The part of the target that the antibody covers is mostly helical: a greasy strip of leucine, isoleucine and valine, edged by lysines and arginines, with a few loop residues at its margin. The target is a phage tail assembly protein from Campylobacterales, and the sequence below may be one domain of it. The structures and binding effects described here were all computed; none was measured.

Target: MARKAKVIKFEEPIIVGGKEIKEVSMRVPKGKDLKAVSHIVDTHERDMTMVSNLCDLNATMNDFDEMDGKELQQLKKELIVFLT

Starting antibody, heavy then light variable domain: VH: QVQLQESGPGLVKPSETLSLTCAVSGYSITDDEYLGWIRQPPGKGLEWIGSIIDGEFTYYNPSLKSRVTISVDTSKNQFSLKLSSVTAADTAVYYCAGGRMGELGKENWGQGTLVTVSS VL: QSVLTQPPSVSAAPGQKVTISCSGSSSNKDLGLISWYQQLPGTAPKKLIYDASKRPSGIPDRFSGSKSGTSATLGITGLQTGDEADYYCGTVDSGLIHVFGGGTKLEIK

Predicted starting complex, target first:
Amino acid sequence: MARKAKVIKFEEPIIVGGKEIKEVSMRVPKGKDLKAVSHIVDTHERDMTMVSNLCDLNATMNDFDEMDGKELQQLKKELIVFLT
Amino acid sequence: QVQLQESGPGLVKPSETLSLTCAVSGYSITDDEYLGWIRQPPGKGLEWIGSIIDGEFTYYNPSLKSRVTISVDTSKNQFSLKLSSVTAADTAVYYCAGGRMGELGKENWGQGTLVTVSS
Amino acid sequence: QSVLTQPPSVSAAPGQKVTISCSGSSSNKDLGLISWYQQLPGTAPKKLIYDASKRPSGIPDRFSGSKSGTSATLGITGLQTGDEADYYCGTVDSGLIHVFGGGTKLEIK
């Protein structure tokens, strides 16, 4: 019954902090993960910060802004699956 | 078994606030719920109103956002909808729906309640 | 924000197959997380398909779903008279905004 972390493999590496990353493991969000970003007003920034935390990316918003759309959508889709 | 049941006034006057409550049974509303409200005008299609995640994060239909508030009362195991400044266009069957986060295949719906907005 | 377009109606005979399309509008850059719902007369909607092609427990495999870019399709094989209903696609986009299609009435025969 327990939900599991999701491994997300990228066709093209994403770049975070200048480093290429070919895959991430996104943890299942818990109440503490939502609480950690609850102070962020902009919903896009809040969701991407949660992605960074759940995937242990230590990513900046600029890292997401420069990310290819396909890989960004892979991350967003999994967050939506976890949250809904 | 999980059950959701809408309740509230069936008739609301124009310019007033429509207020509905959804009672949840079969599980406790906790830190991992995903809950929402959907409406359907008679003879027409479904329209999502808004959702609340983990009792805190709300997402609203942009066309309704200025008039909608969704909140959770964990002590009563209920969540609510308030829609302000109603008009006849807000006449619809209102459904509550949802379940636990990340359980997309286990979505539960209430039976629906008709709210008529009329003078 | 997004508009999801479905045909207003489709019809087929018992035992046959039907498909129902769901297409994004000209502003659709991301179709999002697609679900399909069946609404029998006088009842609440029931989820048939989630994540474009997955079936909730208890939904028979004669209901199927697929997604291609800006469109999604619900397939129903082995049609039964009890399948006569309204069918809606729904999406959750990357901003967690939900949109439903206009609905398709399935008439059997």

Residues were counted straight along each chain, not by an antibody numbering scheme. On the target, the helical part of the site included L34, V37, I80 and L83, with K35, R46, K76 and K77 among the charged neighbors; R3, P29 and T84 lay in loops. The starting antibody could not be placed on this surface with confidence, so its contacts were unknown. Each step below altered the running best, and a change was kept only if the result was predicted to bind better.

Step 1 was D to W at position 30 of the light chain, in its first CDR loop. Scoring this change suggested poorer binding to the target, so the starting design remained the running best. Neither version had a trustworthy pose, so no contact explains the result. In general terms, the change traded a small, negatively charged side chain for a large, flat, neutral one, and a basic target surface may favor the negative charge.

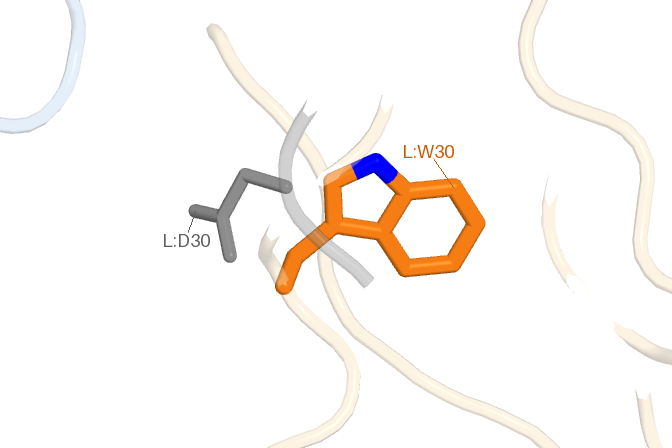
Light-chain D30 (gray) and its replacement W30 (orange), with the old binder laid onto the new pose; target residues would be blue, but none is close enough to be drawn. These views use one predicted model apiece and draw its polar contacts as dashes; a bond that most other predictions lack is treated as absent in the text.

Step 2 was I to Y at position 53 of the heavy chain, in the second CDR loop. As a result of this change, predicted affinity toward the target was lost, and the starting design stayed in place. The pose was again uncertain before and after. Tyrosine is bulkier than isoleucine and carries a polar hydroxyl, so either size or polarity might have counted against it.

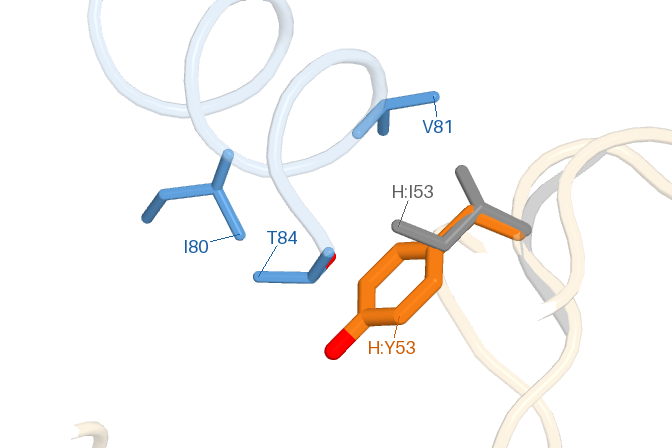
Heavy-chain I53Y, with the old binder laid onto the new pose and target residues I80, V81 and T84 drawn.

Step 3 was Y to S at position 34 of the heavy chain, in the first CDR loop. Predicted binding after the change was weaker, and it was not kept. Serine is small and polar, and it gives up the whole aromatic ring. With no reliable contacts for either residue, whether that ring had been doing useful work could not be told.

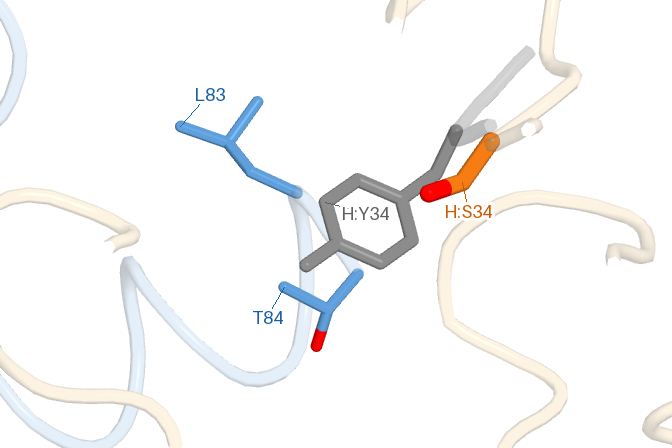
Heavy-chain Y34S, with target residues L83 and T84 drawn.

Step 4 returned to the light chain with D to N at position 30. Per the model, binding after this change, relative to the running best, moved downward; the aspartate stayed. Asparagine is nearly the same size and shape as aspartate but has no charge. Like tryptophan at this position, it removed the negative charge, which fits the idea that the charge was useful near a lysine-rich surface. Without a confident pose, that remained an inference.

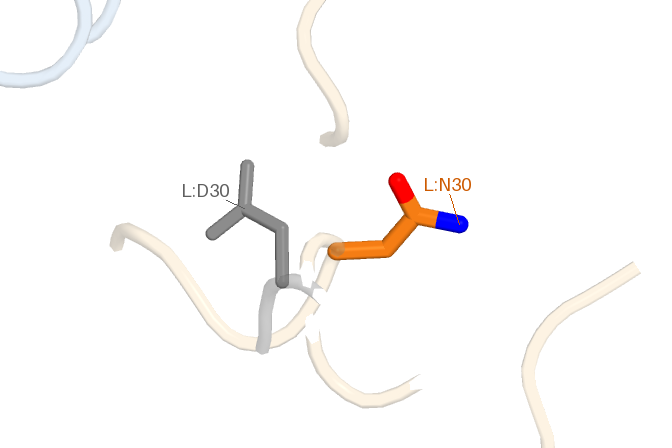
Light-chain D30N, with the old binder laid onto the new pose; no target residue is close enough to be drawn.

Step 5 was G to E at position 102 of the heavy chain, in the third CDR loop. Scoring this change suggested poorer binding to the target, and the glycine was retained. Glycine has no side chain and gives the backbone unusual freedom; glutamate adds both bulk and charge. Either could disturb a loop, but the contacts were too uncertain to say which mattered.

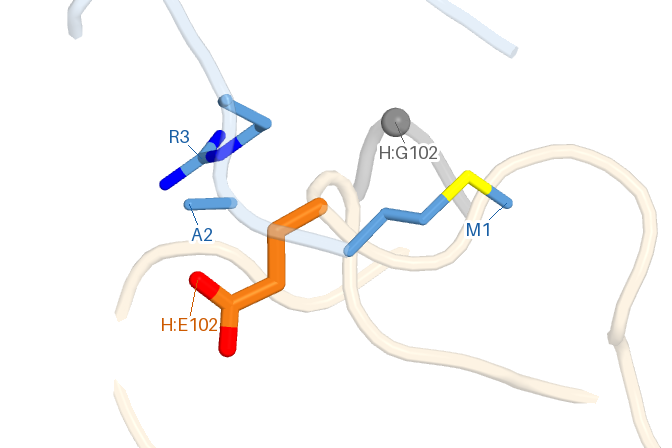
Heavy-chain G102E, with the old binder laid onto the new pose and target residues M1, A2 and R3 drawn.

Step 6 was E to L at position 56 of the heavy chain, in the second CDR loop. As a result of this change, affinity toward the target was predicted to be gained, and L56 was carried forward. The glutamate's contacts had been unclear, but the leucine was modelled against target L34 and K35. A likely reason is that a greasy side chain suits L34 and can also lie along the hydrocarbon part of a lysine.

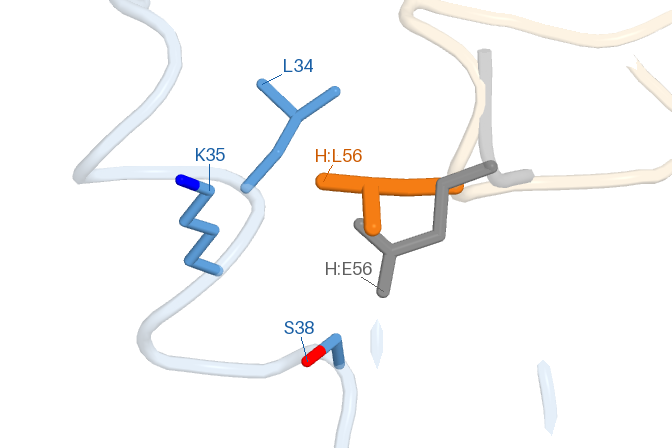
Heavy-chain E56L, with target residues L34, K35 and S38 drawn.

Step 7 was S to Q at position 94 of the light chain, in its third CDR loop. Predicted binding after the change was about the same, so the serine stayed. S94 had rested against target K76; the longer glutamine reached Q73 and I80 as well. Those extra contacts brought no predicted benefit, perhaps because holding a flexible side chain in place offsets what it gains.

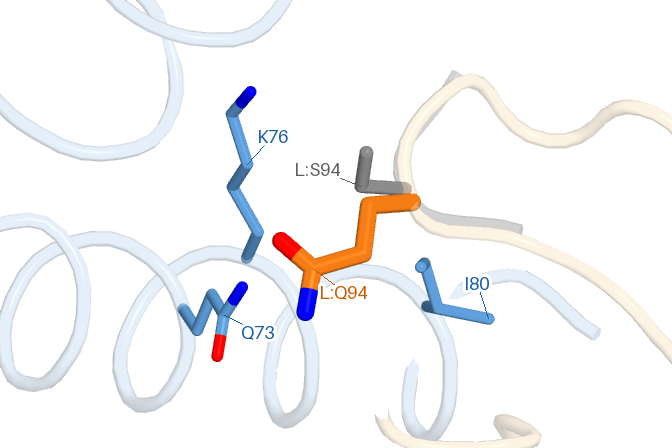
Light-chain S94Q, with target residues Q73, K76 and I80 drawn.

Step 8 was Y to K at position 34 of the heavy chain. Per the model, binding after this change, relative to the running best, moved downward, and the tyrosine was kept. Both side chains touched target T84, so the contacts alone do not explain the drop. One possibility is that the lysine brought a positive charge to a spot where no negative partner was seen.

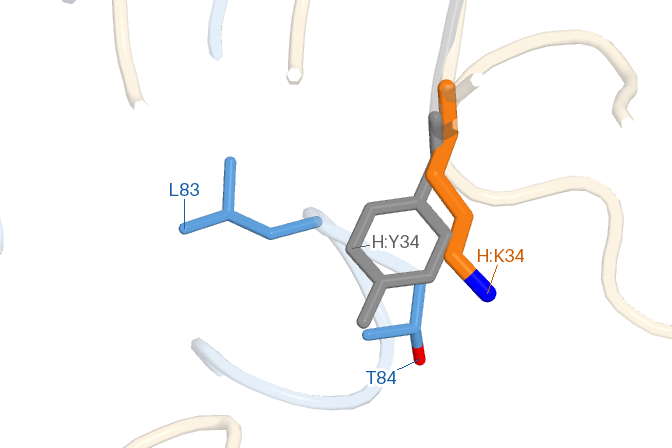
Heavy-chain Y34K, with target residues L83 and T84 drawn.

Step 9 was V to T at position 92 of the light chain, in the third CDR loop. Scoring this change suggested essentially unchanged binding to the target, so the valine remained. The two side chains are similar in size and shape, and each packed against target I80. That shared fit probably explains why swapping a methyl for a hydroxyl made so little difference.

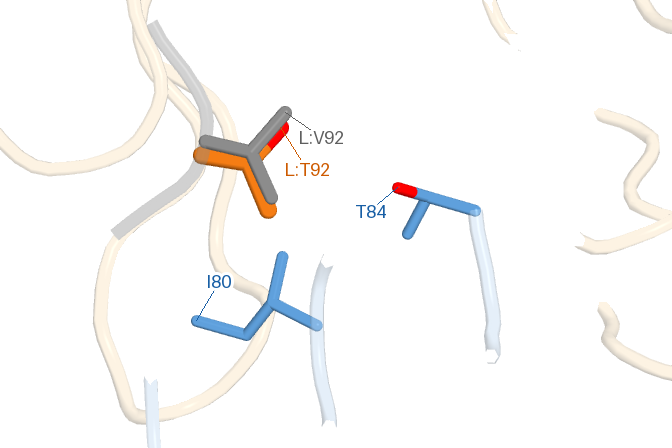
Light-chain V92T, with target residues I80 and T84 drawn.

Step 10 was M to R at position 101 of the heavy chain, in the third CDR loop. As a result of this change, predicted affinity toward the target was gained, and R101 joined L56 in the running best. The methionine had packed on target L83. The arginine kept that contact, added packing on P29, and its side chain hydrogen-bonded to P29's backbone; its own backbone also hydrogen-bonded to R3. Its charge sat close to the like charge of R3, normally a drawback, but the longer reach and new bonds seem to have outweighed it.

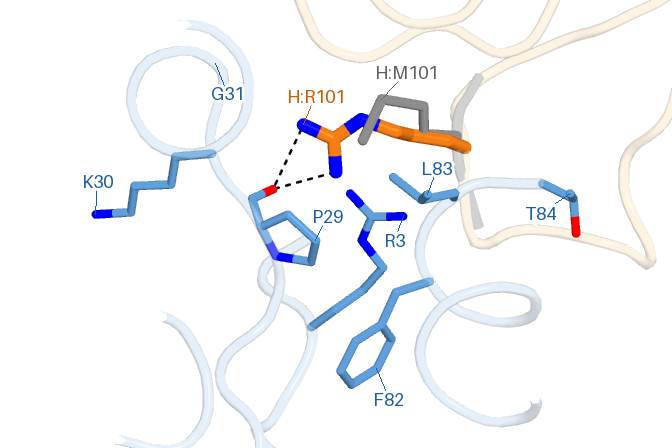
Heavy-chain M101R, with target residues R3, P29, K30, G31, F82, L83 and T84 drawn.

Step 11 was R to S at the same heavy-chain position, 101. Binding after the change was predicted to be far weaker, and the arginine stayed. The serine still packed on target L83, and its side chain hydrogen-bonded to L83's backbone, while the backbone bond to R3 survived. Both contacts with P29 disappeared, as did a salt bridge between light-chain D51 and target K77. Serine is probably too short to reach P29, though the lost salt bridge may also have contributed.

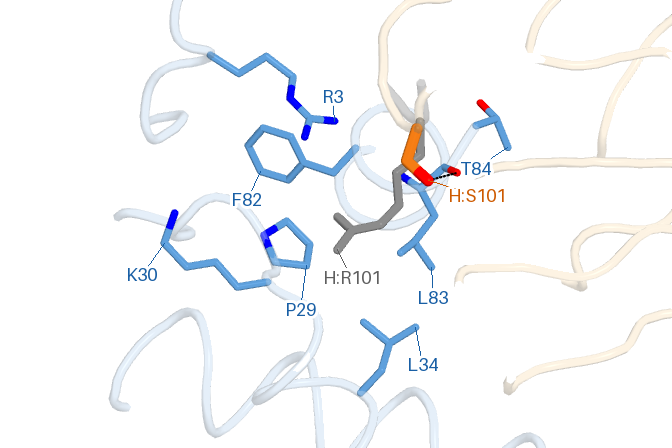
Heavy-chain R101S, with target residues R3, P29, K30, L34, F82, L83 and T84 drawn.

Step 12 was R to T, again at heavy-chain position 101. Per the model, binding after this change, relative to the running best, moved sharply downward, and R101 was retained. The threonine kept the backbone bond to target R3, added a side-chain hydrogen bond to R3 and still packed on L83. It too lost P29. As with serine, the likeliest reason is lost reach, which new polar contacts nearer by did not make good.

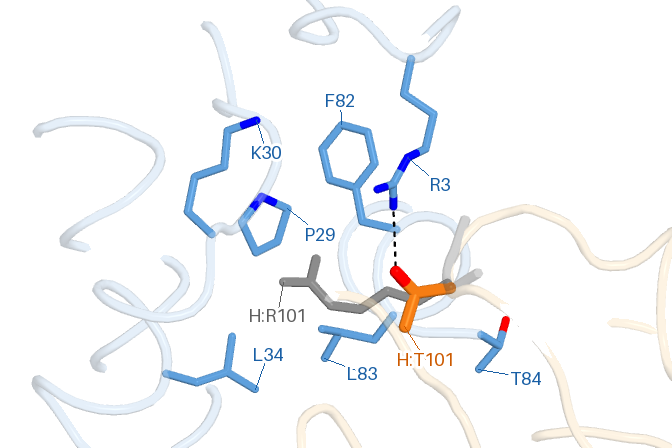
Heavy-chain R101T, with target residues R3, P29, K30, L34, F82, L83 and T84 drawn.

Step 13 was L to R at position 104 of the heavy chain, in the third CDR loop. Scoring this change suggested better binding to the target, and R104 was carried forward. The leucine had only packed on target T84. The arginine kept that packing and its side chain hydrogen-bonded to T84 and to the backbone of V81, a plausible source of the gain. Elsewhere, K77 exchanged its salt bridge with light-chain D51 for one with light-chain D30.

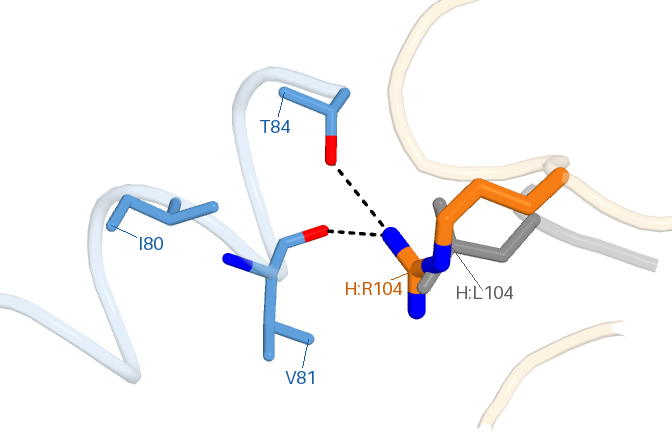
Heavy-chain L104R, with target residues I80, V81 and T84 drawn.

Step 14 was Y to S at position 34 of the heavy chain. As a result of this change, affinity toward the target was predicted to be gained, and S34 entered the running best. The same change had looked harmful in step 3, before L56, R101 and R104 were present, so its effect appears to depend on the surroundings. The tyrosine had packed on target T84; the serine made only slight contact with L83 and T84. The contacts therefore do not explain the gain, though a smaller residue may leave more room for its neighbors.

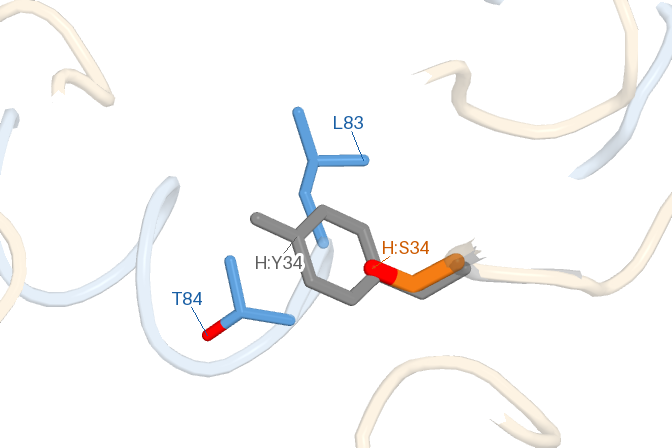
Heavy-chain Y34S, made in the later background, with target residues L83 and T84 drawn.

Step 15 was I to W at position 53 of the heavy chain. Binding after the change was predicted to be far weaker, and the isoleucine was kept. I53 had packed on target L34 and L83; the tryptophan kept L83 and touched T84, but lost L34. Heavy-chain R101 also lost its contacts with P29, and Y59 its hydrogen bond to R46. New hydrogen bonds, from the backbone of heavy-chain T58 to R46 and from light-chain S94 to Q73, did not compensate. The large ring system was probably too bulky for this spot.

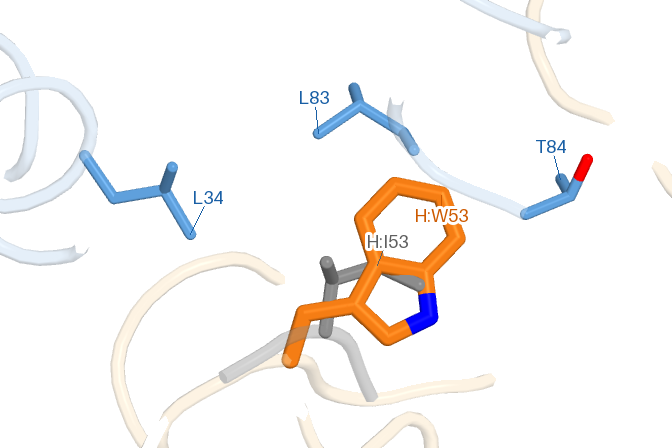
Heavy-chain I53W, with target residues L34, L83 and T84 drawn.

Step 16 was I to F, also at heavy-chain position 53. Per the model, binding after this change, relative to the running best, moved downward, and I53 remained. Phenylalanine, like tryptophan, packed on target L83 and T84 rather than L34, and R101 again lost its packing on P29. A flat ring seems to suit this spot less well than the compact, branched isoleucine.

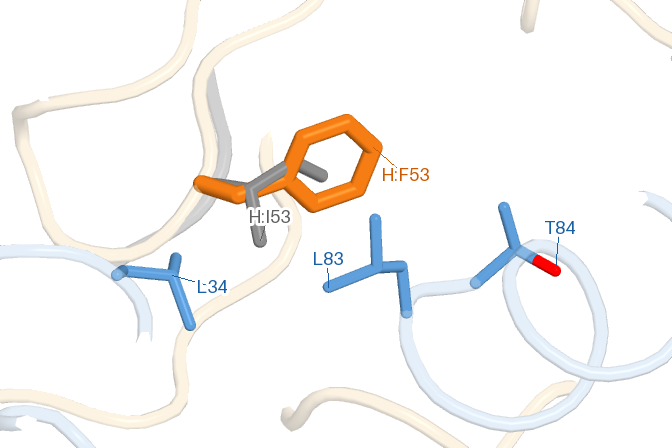
Heavy-chain I53F, with target residues L34, L83 and T84 drawn.

The overall best was therefore the design from step 14, carrying four heavy-chain changes: Y34S, E56L, M101R and L104R. It was predicted to bind far better than the start, and its modelled pose was confident.

Final antibody, heavy then light variable domain: VH: QVQLQESGPGLVKPSETLSLTCAVSGYSITDDESLGWIRQPPGKGLEWIGSIIDGLFTYYNPSLKSRVTISVDTSKNQFSLKLSSVTAADTAVYYCAGGRRGERGKENWGQGTLVTVSS VL: QSVLTQPPSVSAAPGQKVTISCSGSSSNKDLGLISWYQQLPGTAPKKLIYDASKRPSGIPDRFSGSKSGTSATLGITGLQTGDEADYYCGTVDSGLIHVFGGGTKLEIK

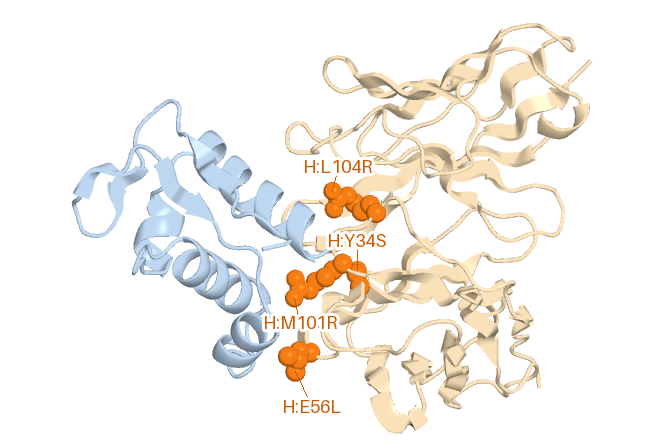
The whole final complex, with the target in pale blue, the binder in pale orange and the side chains that differ from the start as orange spheres.

What does this target want from a binder? Around L34, the predictions favor grease from the heavy chain: leucine at 56, and isoleucine at 53, where all three aromatic replacements did worse. F57 also packs there, reaching V37, R46 and M50, while Y59 hydrogen-bonds to R46 and D47; neither was varied.

At the loop edge, heavy-chain position 101 favors a long side chain that can hydrogen-bond to P29's backbone. Arginine was preferred to methionine, serine and threonine despite its closeness to R3, which heavy-chain D32 meets with a salt bridge. At 104, arginine was preferred to leucine, apparently for its bond to V81's backbone. Glycine is the safer choice at 102, where its backbone pairs with that of T84 in the final model. Serine at 34 is favored only alongside the other changes, and lysine there is best avoided.

The light chain supplies more grease, with L33, V92 and L96 lying against I80 and its neighbors. Positions 92 and 94 tolerated the one change tried at each, so they offer little evidence of a strong preference. Aspartate at 30 is worth keeping, since both neutral replacements did worse, although those comparisons lacked a confident pose. Overall, the predictions favor compact grease over the helices and long, hydrogen-bonding side chains at the edge, and they advise against bulky rings at heavy-chain 53 or short side chains at 101.